Mutations in a nanobody modelled against a FeoA-like domain

The binder covered an exposed strand of its target, a ferrous iron transporter FeoA-like domain-containing protein from Acetoanaerobium, along with the neighbouring sheet, a loop and a largely hydrophobic patch formed by helices. All structures and changes in binding described here were computed, and none was measured.

Target sequence: MPLSMVSSNQEVTISDVIASAELKQKLMNMGFTKGCKLYVLQGLTKGSIMVKVRDSKVVLNASTAHKIQCS

Starting nanobody sequence: QVQLQESGGGLVQAGGSLRLSCAASGRIDSSWAMGWFRKAPGKEREFVAAILLSSGSTYYADSVKGRFAFSRDNAKNTVYLQMNSLKPEDTAVYYCVAVKIIHPGIITFTADDYWGQGTQVTVSS

Predicted complex (target, then binder):
């Protein structure tokens, strides 16, 4: 399911990033790679979601979060 | 090279208000975002709010939504956090952060970004 639908305080694993080559590369450089774990700190509210990936805290808008598929 | 200076912290009674300021030195423009984090004793540094300088779009942690308002002074290199209806659990050191945006849909905060020194906010019951 897309990251945009994951609830707060859930740990998920990235299964795919379905985006333009440029955006996909930027996300992969930040640690959004297939098989990587994310912790959802704050589920989608008012068009944004906050996650922890490795040692970084990342705020994603809804459009970007939708392009990240999780299992 | 960016340096951040927070101000406006202090002691306030529950239900009260404070306005925090963060003044930036160096080049901050529409390609940046700014944010506020807070650290209470025994807790990890927690996200409070962020603003995209390109659009003025703001983002808030659920715990402060409706009570805190993030704004900027377009004529100055300064952002503000208006904190209303303060609660004892808002007691923390508040840190300002500035980050360079590489994609408008992604704001990444890391220890290697530009952080201020912090300002203490204490809310008494």
């Amino acid at each position: 399911m897309p990251l945009s639908m994951v609830s707060s305080n859930q740990e998920v694993t990235i299964s795919d990033v379905i985006a333009s080559a440029e955006l996909k590369q930027k996300l992969m450089n930040m640690g959004f790679t297939k098989g990587c774990k994310l912790y959802v700190l704050q589920g989608l509210t008012k068009g944004s979601i906050m996650v922890k990936v490795r040692d970084s805290k990342v705020v994603l808008n809804a459009s970007t979060a939708h392009k990240i598929q999780c299992s | 090279q960016v340096q951040l200076q927070e101000s406006g912290g202090g002691l306030v009674q529950a239900g009260g208000s404070l306005r925090l300021s963060c003044a930036a030195s160096g080049r901050i423009d529409s390609s940046w975002a700014m944010g506020w984090f807070r650290k209470a004793p025994g807790k990890e540094r927690e996200f409070v709010a962020a603003i995209l300088l390109s659009s003025g779009s703001t983002y808030y942690a659920d715990s402060v939504k409706g009570r805190f308002a993030f704004s900027r002074d377009n004529a100055k290199n300064t952002v503000y956090l208006q904190m209303n209806s303060l609660k004892p659990e808002d007691t923390a050191v508040y840190y300002c952060v500035a980050v360079k945006i590489i994609h408008p849909g992604i704001i990444t905060f890391t220890a290697d970004d530009y952080w201020g020194q912090g300002t203490q906010v204490t809310v008494s019951s």

Numbering was sequential along each chain and followed no antibody scheme. In the starting model, the backbone of CDR3 residues G105, I107 and F109 paired with that of target N61, V59 and K57, respectively. Binder I102, H103 and I106 met the helices, while CDR2 and the framework lay over the sheet and loop. Every mutant was made in the binder and compared with the current lead, initially the starting design.

Introducing G to D at position 105 and T to L at position 110 was predicted to lower binding. G105 had paired with target N61, and T110 had only grazed target S56. The mutant could not be placed reliably, so neither mutation could be singled out.

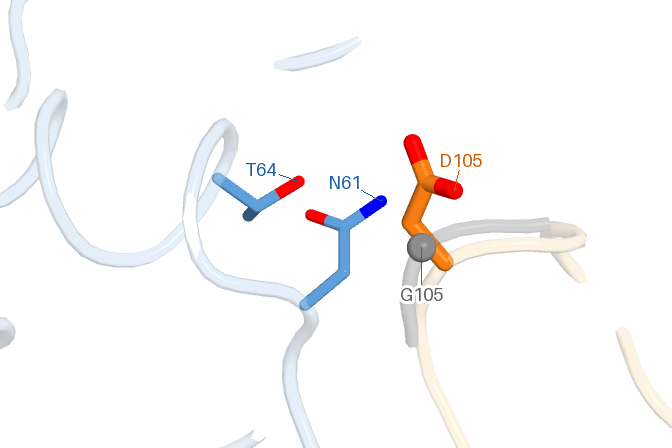
G to D at position 105 near target N61 and T64, with the old side chain gray, the new one orange and target residues blue. Here and below, any dashes link polar atoms that lie close in one sampled model; only those that persist from model to model count as bonds in the text.

A mutant with G to Y at position 105 and I to R at position 106 performed worse than the current lead in the model. I106 had nestled among target L27, M30, L60 and T64. A charge would plausibly suit that greasy pocket poorly, although the pose was uncertain and the tyrosine may have contributed.

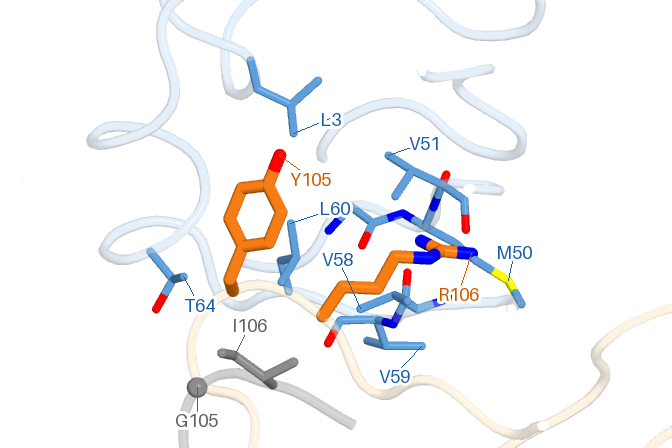
I to R at position 106 and G to Y at position 105, laid onto the earlier pose, near target V58, V59, L60 and T64.

With F to L at position 109 and T to S at position 110, the complex was expected to form less readily. Both side chains shrank near the end of the paired strand, where F109 had bonded to the backbone of target K57. No dependable pose emerged to explain the loss.

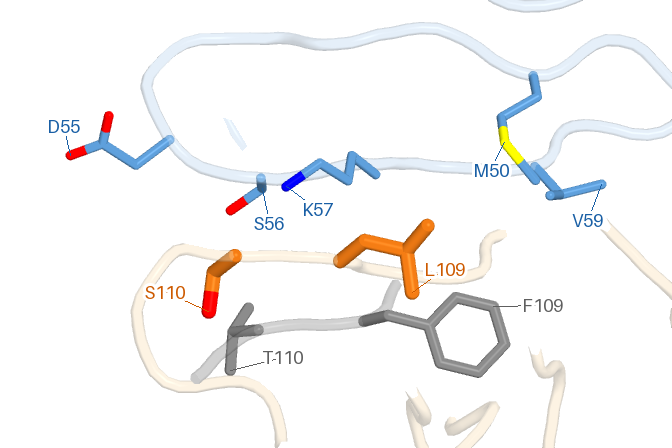
F to L at position 109 and T to S at position 110, near target M50, D55, S56 and K57.

For T to R at position 110, predicted affinity improved greatly. The arginine rested against target S56, which threonine had scarcely reached. Its length probably helped, though this modest contact did not fully explain so large a gain. The mutant became the current lead.

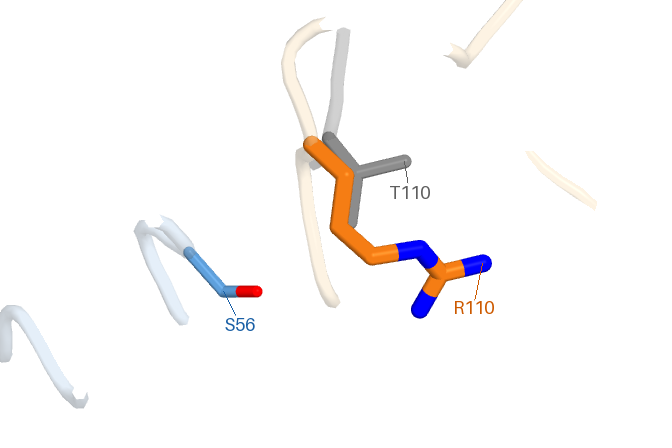
T to R at position 110, beside target S56.

With I to Y at position 106 and F to S at position 109 in place, modelled binding was much weaker. Tyrosine brought a bulky ring to the pocket-filling position, and serine removed one from the residue paired with target K57. Either might have been responsible, and the new contacts remained unresolved.

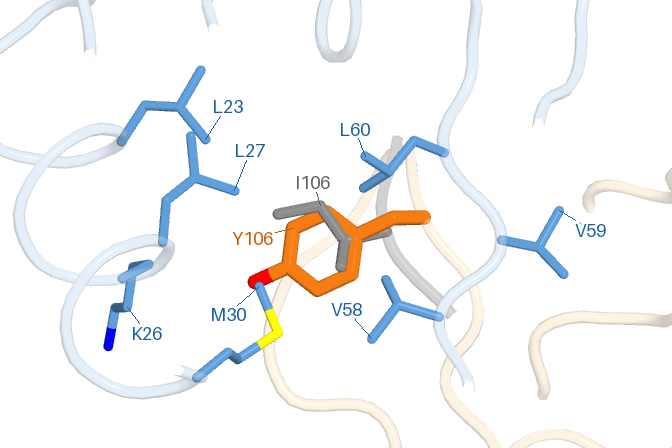
I to Y at position 106, near target L27, M30 and L60.

In the calculations, I to T at position 106 appeared to compromise binding severely, and no trustworthy pose was found. Threonine is branched like isoleucine but smaller and polar, suggesting that the pocket lined by target L27, M30 and L60 needed a fuller hydrophobic side chain.

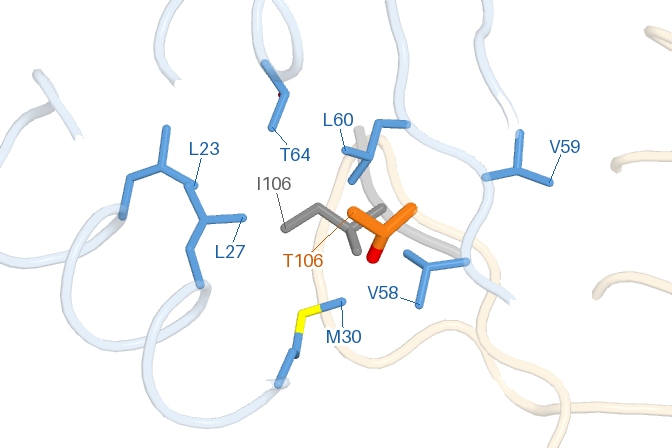
I to T at position 106, near target L27, M30, L60 and T64.

Introducing G to N at position 105 and I to L at position 106 was predicted to lower binding sharply. Leucine kept the hydrophobicity of isoleucine but changed its shape, while asparagine added a side chain opposite target N61. With the placement in doubt, poor pocket fit could not be separated from the loss of glycine.

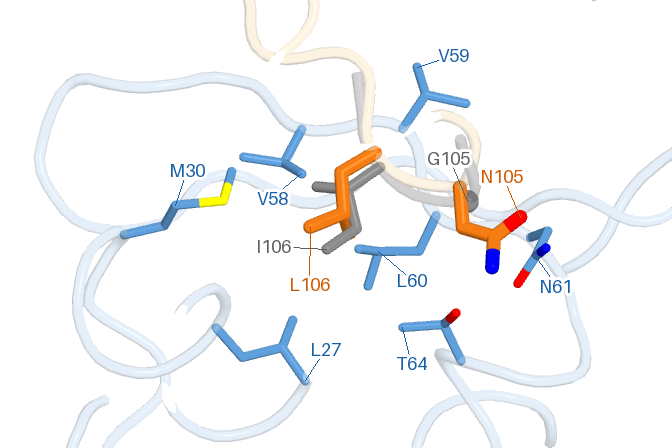
I to L at position 106 and G to N at position 105, near target L27, M30, L60 and N61.

The mutant carrying H to F at position 103 performed far worse than the current lead in the prediction. H103 had leaned on target L23. A leucine neighbour might seem to favor phenylalanine, but the larger, nonpolar ring left the model without a convincing pose.

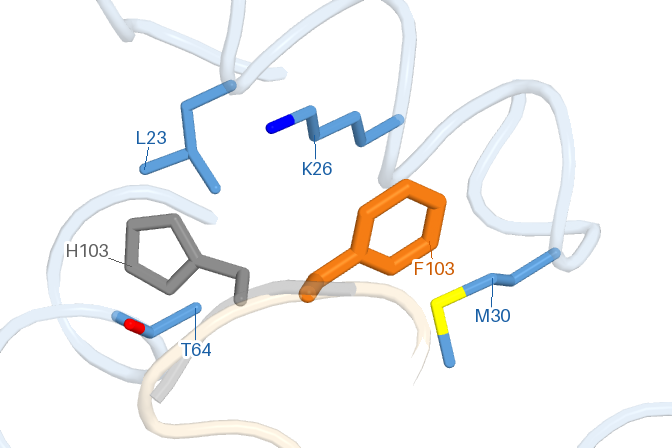
H to F at position 103, near target L23, K26 and M30.

After I to R at position 102 and G to L at position 105, the complex was expected to form far less readily. I102 had touched target K26 and M30, and its backbone had hydrogen-bonded to K26. Charge repulsion from that lysine or crowding near target N61 was conceivable, but the model was too uncertain to show either.

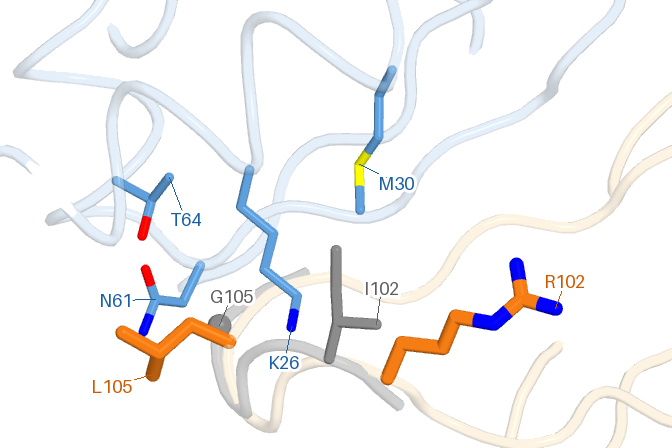
I to R at position 102 and G to L at position 105, near target K26, M30, N61 and T64.

For G to S at position 105, predicted affinity diminished. Serine preserved the backbone pairing with target N61, lay against that residue and hydrogen-bonded to target T64, while binder H103 reached target K26. However, I106 lost touch with T64, so the new bond may have come at the expense of pocket packing.

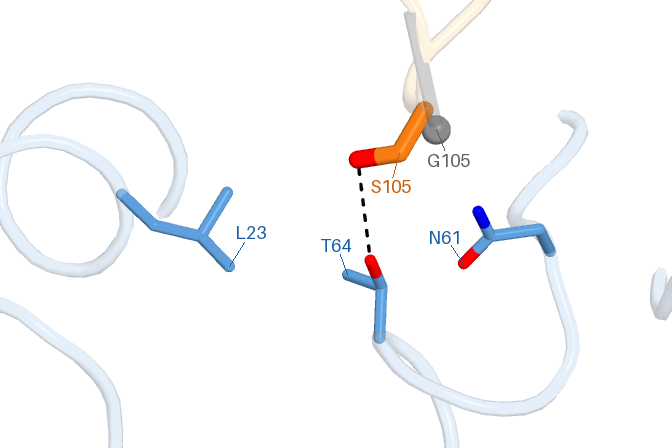
G to S at position 105, near target L23, N61 and T64.

With S to Y at position 57 in place, modelled binding was about the same. This CDR2 serine had made no lasting contact, whereas tyrosine hydrogen-bonded to the backbone of target K46. Such a bond may merely replace one to water, and the mutation was not kept.

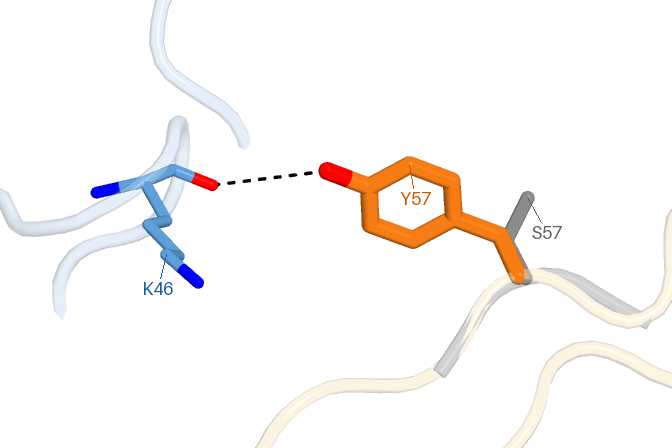
S to Y at binder position 57, beside target K46.

Together, Y to R at position 59 and I to V at position 102 appeared to boost computed binding. Binder Y59 had rested on target S48 and V59, and arginine kept the valine contact while hydrogen-bonding to the serine. V102 gave up target M30 but retained both the contact and the backbone bond with target K26. The new hydrogen bond was a plausible benefit, though neither mutation was tested alone. Both joined R110 in the current lead.

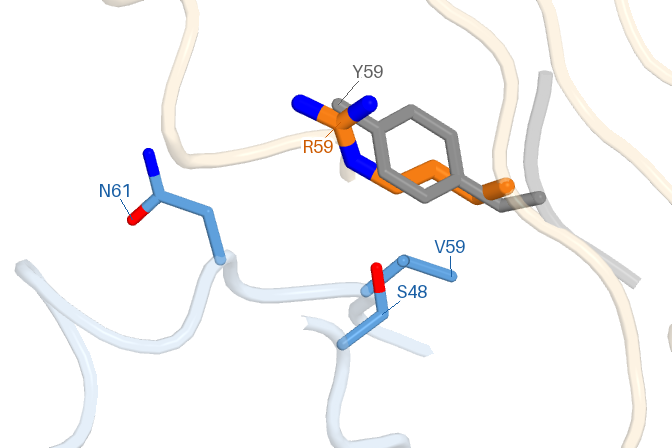
Y to R at binder position 59, near target S48, V59 and N61.

Introducing G to S at position 105 into this lead was predicted to leave binding intact. Serine again bonded to target T64 while I106 lost its contact there. This time binder R110 also hydrogen-bonded to target S56, perhaps offsetting the cost. Glycine was retained.

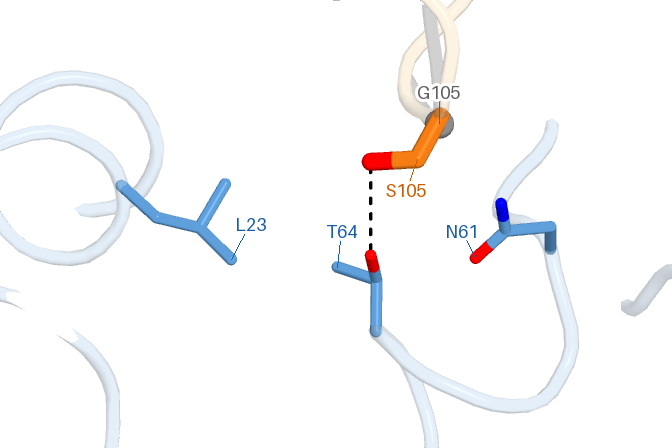
G to S at position 105, with target L23, N61 and T64.

A mutant combining H to F at position 103 with G to S at position 105 performed far worse in the model. Serine made its familiar contacts with target N61 and T64. Phenylalanine spread beyond target L23 onto E22 and K26, and the backbone bond from V102 to K26 disappeared. Since serine alone had been neutral in this lead, phenylalanine was the likelier cause.

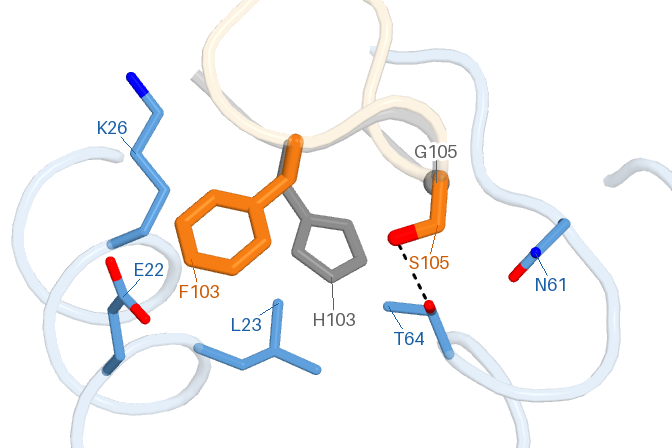
G to S at position 105 and H to F at position 103, near target E22, L23, K26, N61 and T64.

With G to D at position 105 alone, the complex was expected to form much less readily. Aspartate kept the backbone pairing and added hydrogen bonds to target N61 and T64, and H103 gained target K26. Yet I106 separated from target T64, R59 lost its bond to target S48, and D62 no longer rested on target Q42. Accommodating the charged side chain may have shifted the binder as a whole.

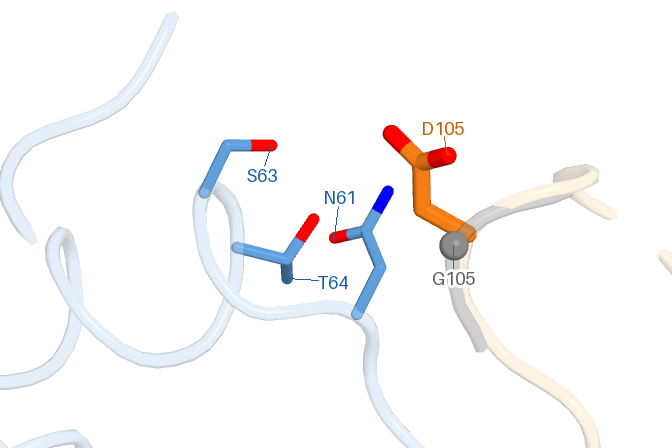
G to D at position 105, near target N61, S63 and T64.

For R to Y at position 59 with H to F at position 103, predicted affinity fell steeply. The restored tyrosine touched target S48 and V59 without the hydrogen bond, and F103 again covered target E22, L23 and K26. Binder F37 and A61 gained contacts, but the backbone bonds from V102 to target K26 and from R45 to target K57 were lost, as was the contact of D62 with target T45. Both mutations may have contributed.

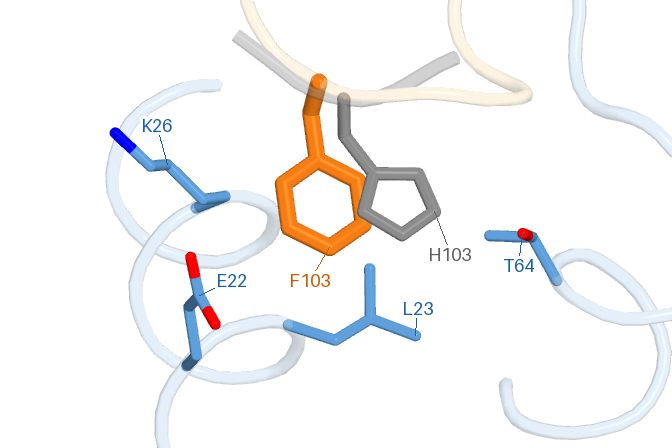
H to F at position 103, near target E22, L23, K26 and T64.

With V to Q at position 102 in place, modelled binding was weaker. Glutamine touched target K26 and kept the backbone bond just as valine had, so the contacts did not explain the decline.

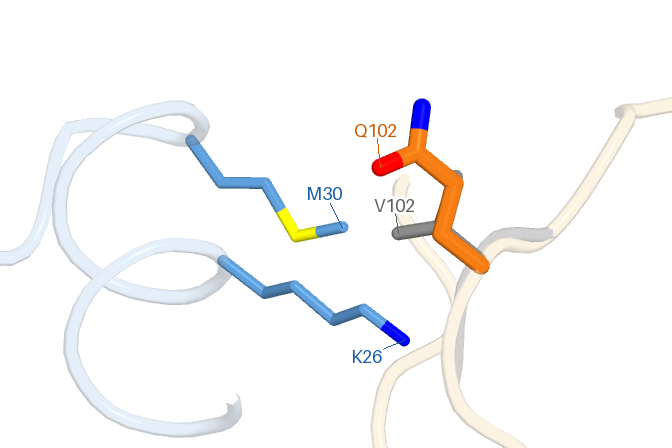
V to Q at position 102, near target K26 and M30.

The pairing of G to D at position 56 with H to F at position 103 appeared to compromise computed binding severely. Binder position 56 stayed clear of the target either way. F103 took up the same broad contact and V102 again lost its bond to target K26, suggesting that the ring displaced the neighbouring backbone. Binder F47 and D62 also drew away from target V59 and T45, respectively.

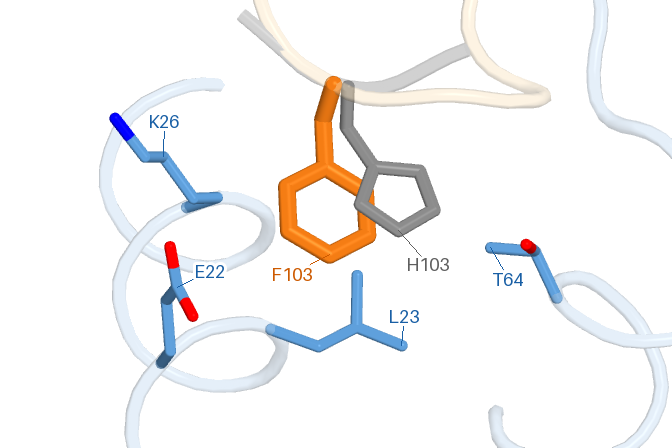
H to F at position 103, with target E22, L23, K26 and T64.

Introducing S to Y at position 57, now alongside R59, was predicted to lower binding. The tyrosine bonded to target S48 and the backbone of target K46. Binder R59 gained bonds to the backbone of target T45 and S48 but left target V59, and D62 lost its packing against target Q42 and T45, although F37 gained target M50. The added bonds apparently did not repay the lost packing.

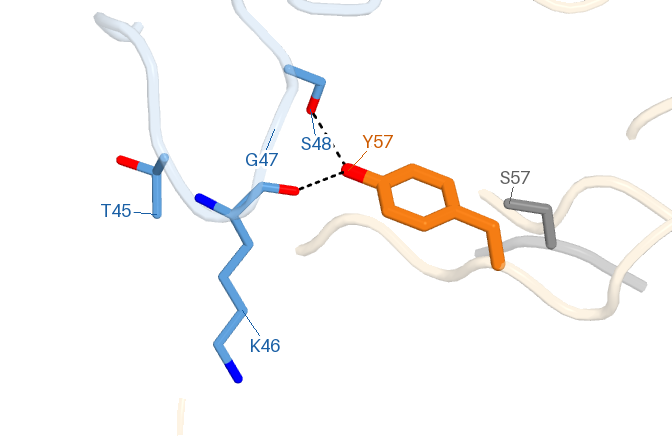
S to Y at binder position 57, near target T45, K46, G47 and S48.

The best design overall carried Y to R at position 59, I to V at position 102 and T to R at position 110. Its predicted binding was far better than that of the starting design, and its interface was modelled with moderate confidence.

Final sequence: QVQLQESGGGLVQAGGSLRLSCAASGRIDSSWAMGWFRKAPGKEREFVAAILLSSGSTRYADSVKGRFAFSRDNAKNTVYLQMNSLKPEDTAVYYCVAVKIVHPGIITFRADDYWGQGTQVTVSS

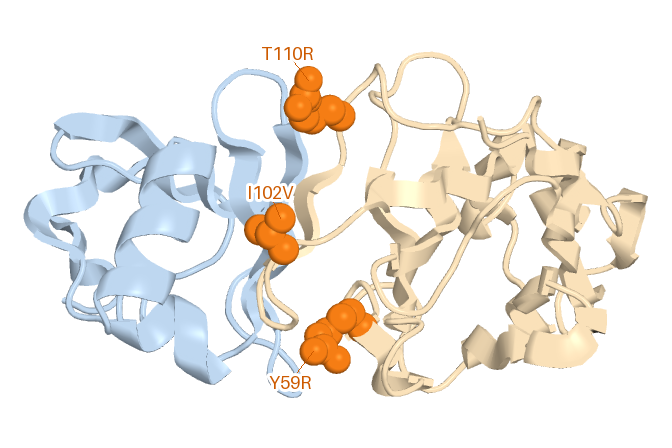
The whole final complex, with the target pale blue, the binder pale orange and side chains that differ from the start as orange spheres.

The predictions favored a CDR3 whose backbone paired with target K57, V59 and N61, with isoleucine at position 106 filling the pocket of target L27, M30, L60 and T64. They favored glycine at position 105, where serine was at best neutral, and histidine at position 103 against target L23, leaving V102 bonded through its backbone to target K26. Long, basic arginine was preferred at position 110, although its contact with target S56 was not a steady feature of the final model. Arginine at position 59, tested together with V102, offered a hydrogen bond to target S48 and packing against target V59. Framework R45, F47, D62 and K65 completed the interface.

The predictions disfavored a polar residue at position 106, aspartate at 105, phenylalanine at 103, glutamine at 102, and tyrosine at 57 alongside R59. New contacts tended not to help when they came at the cost of existing packing or backbone bonds.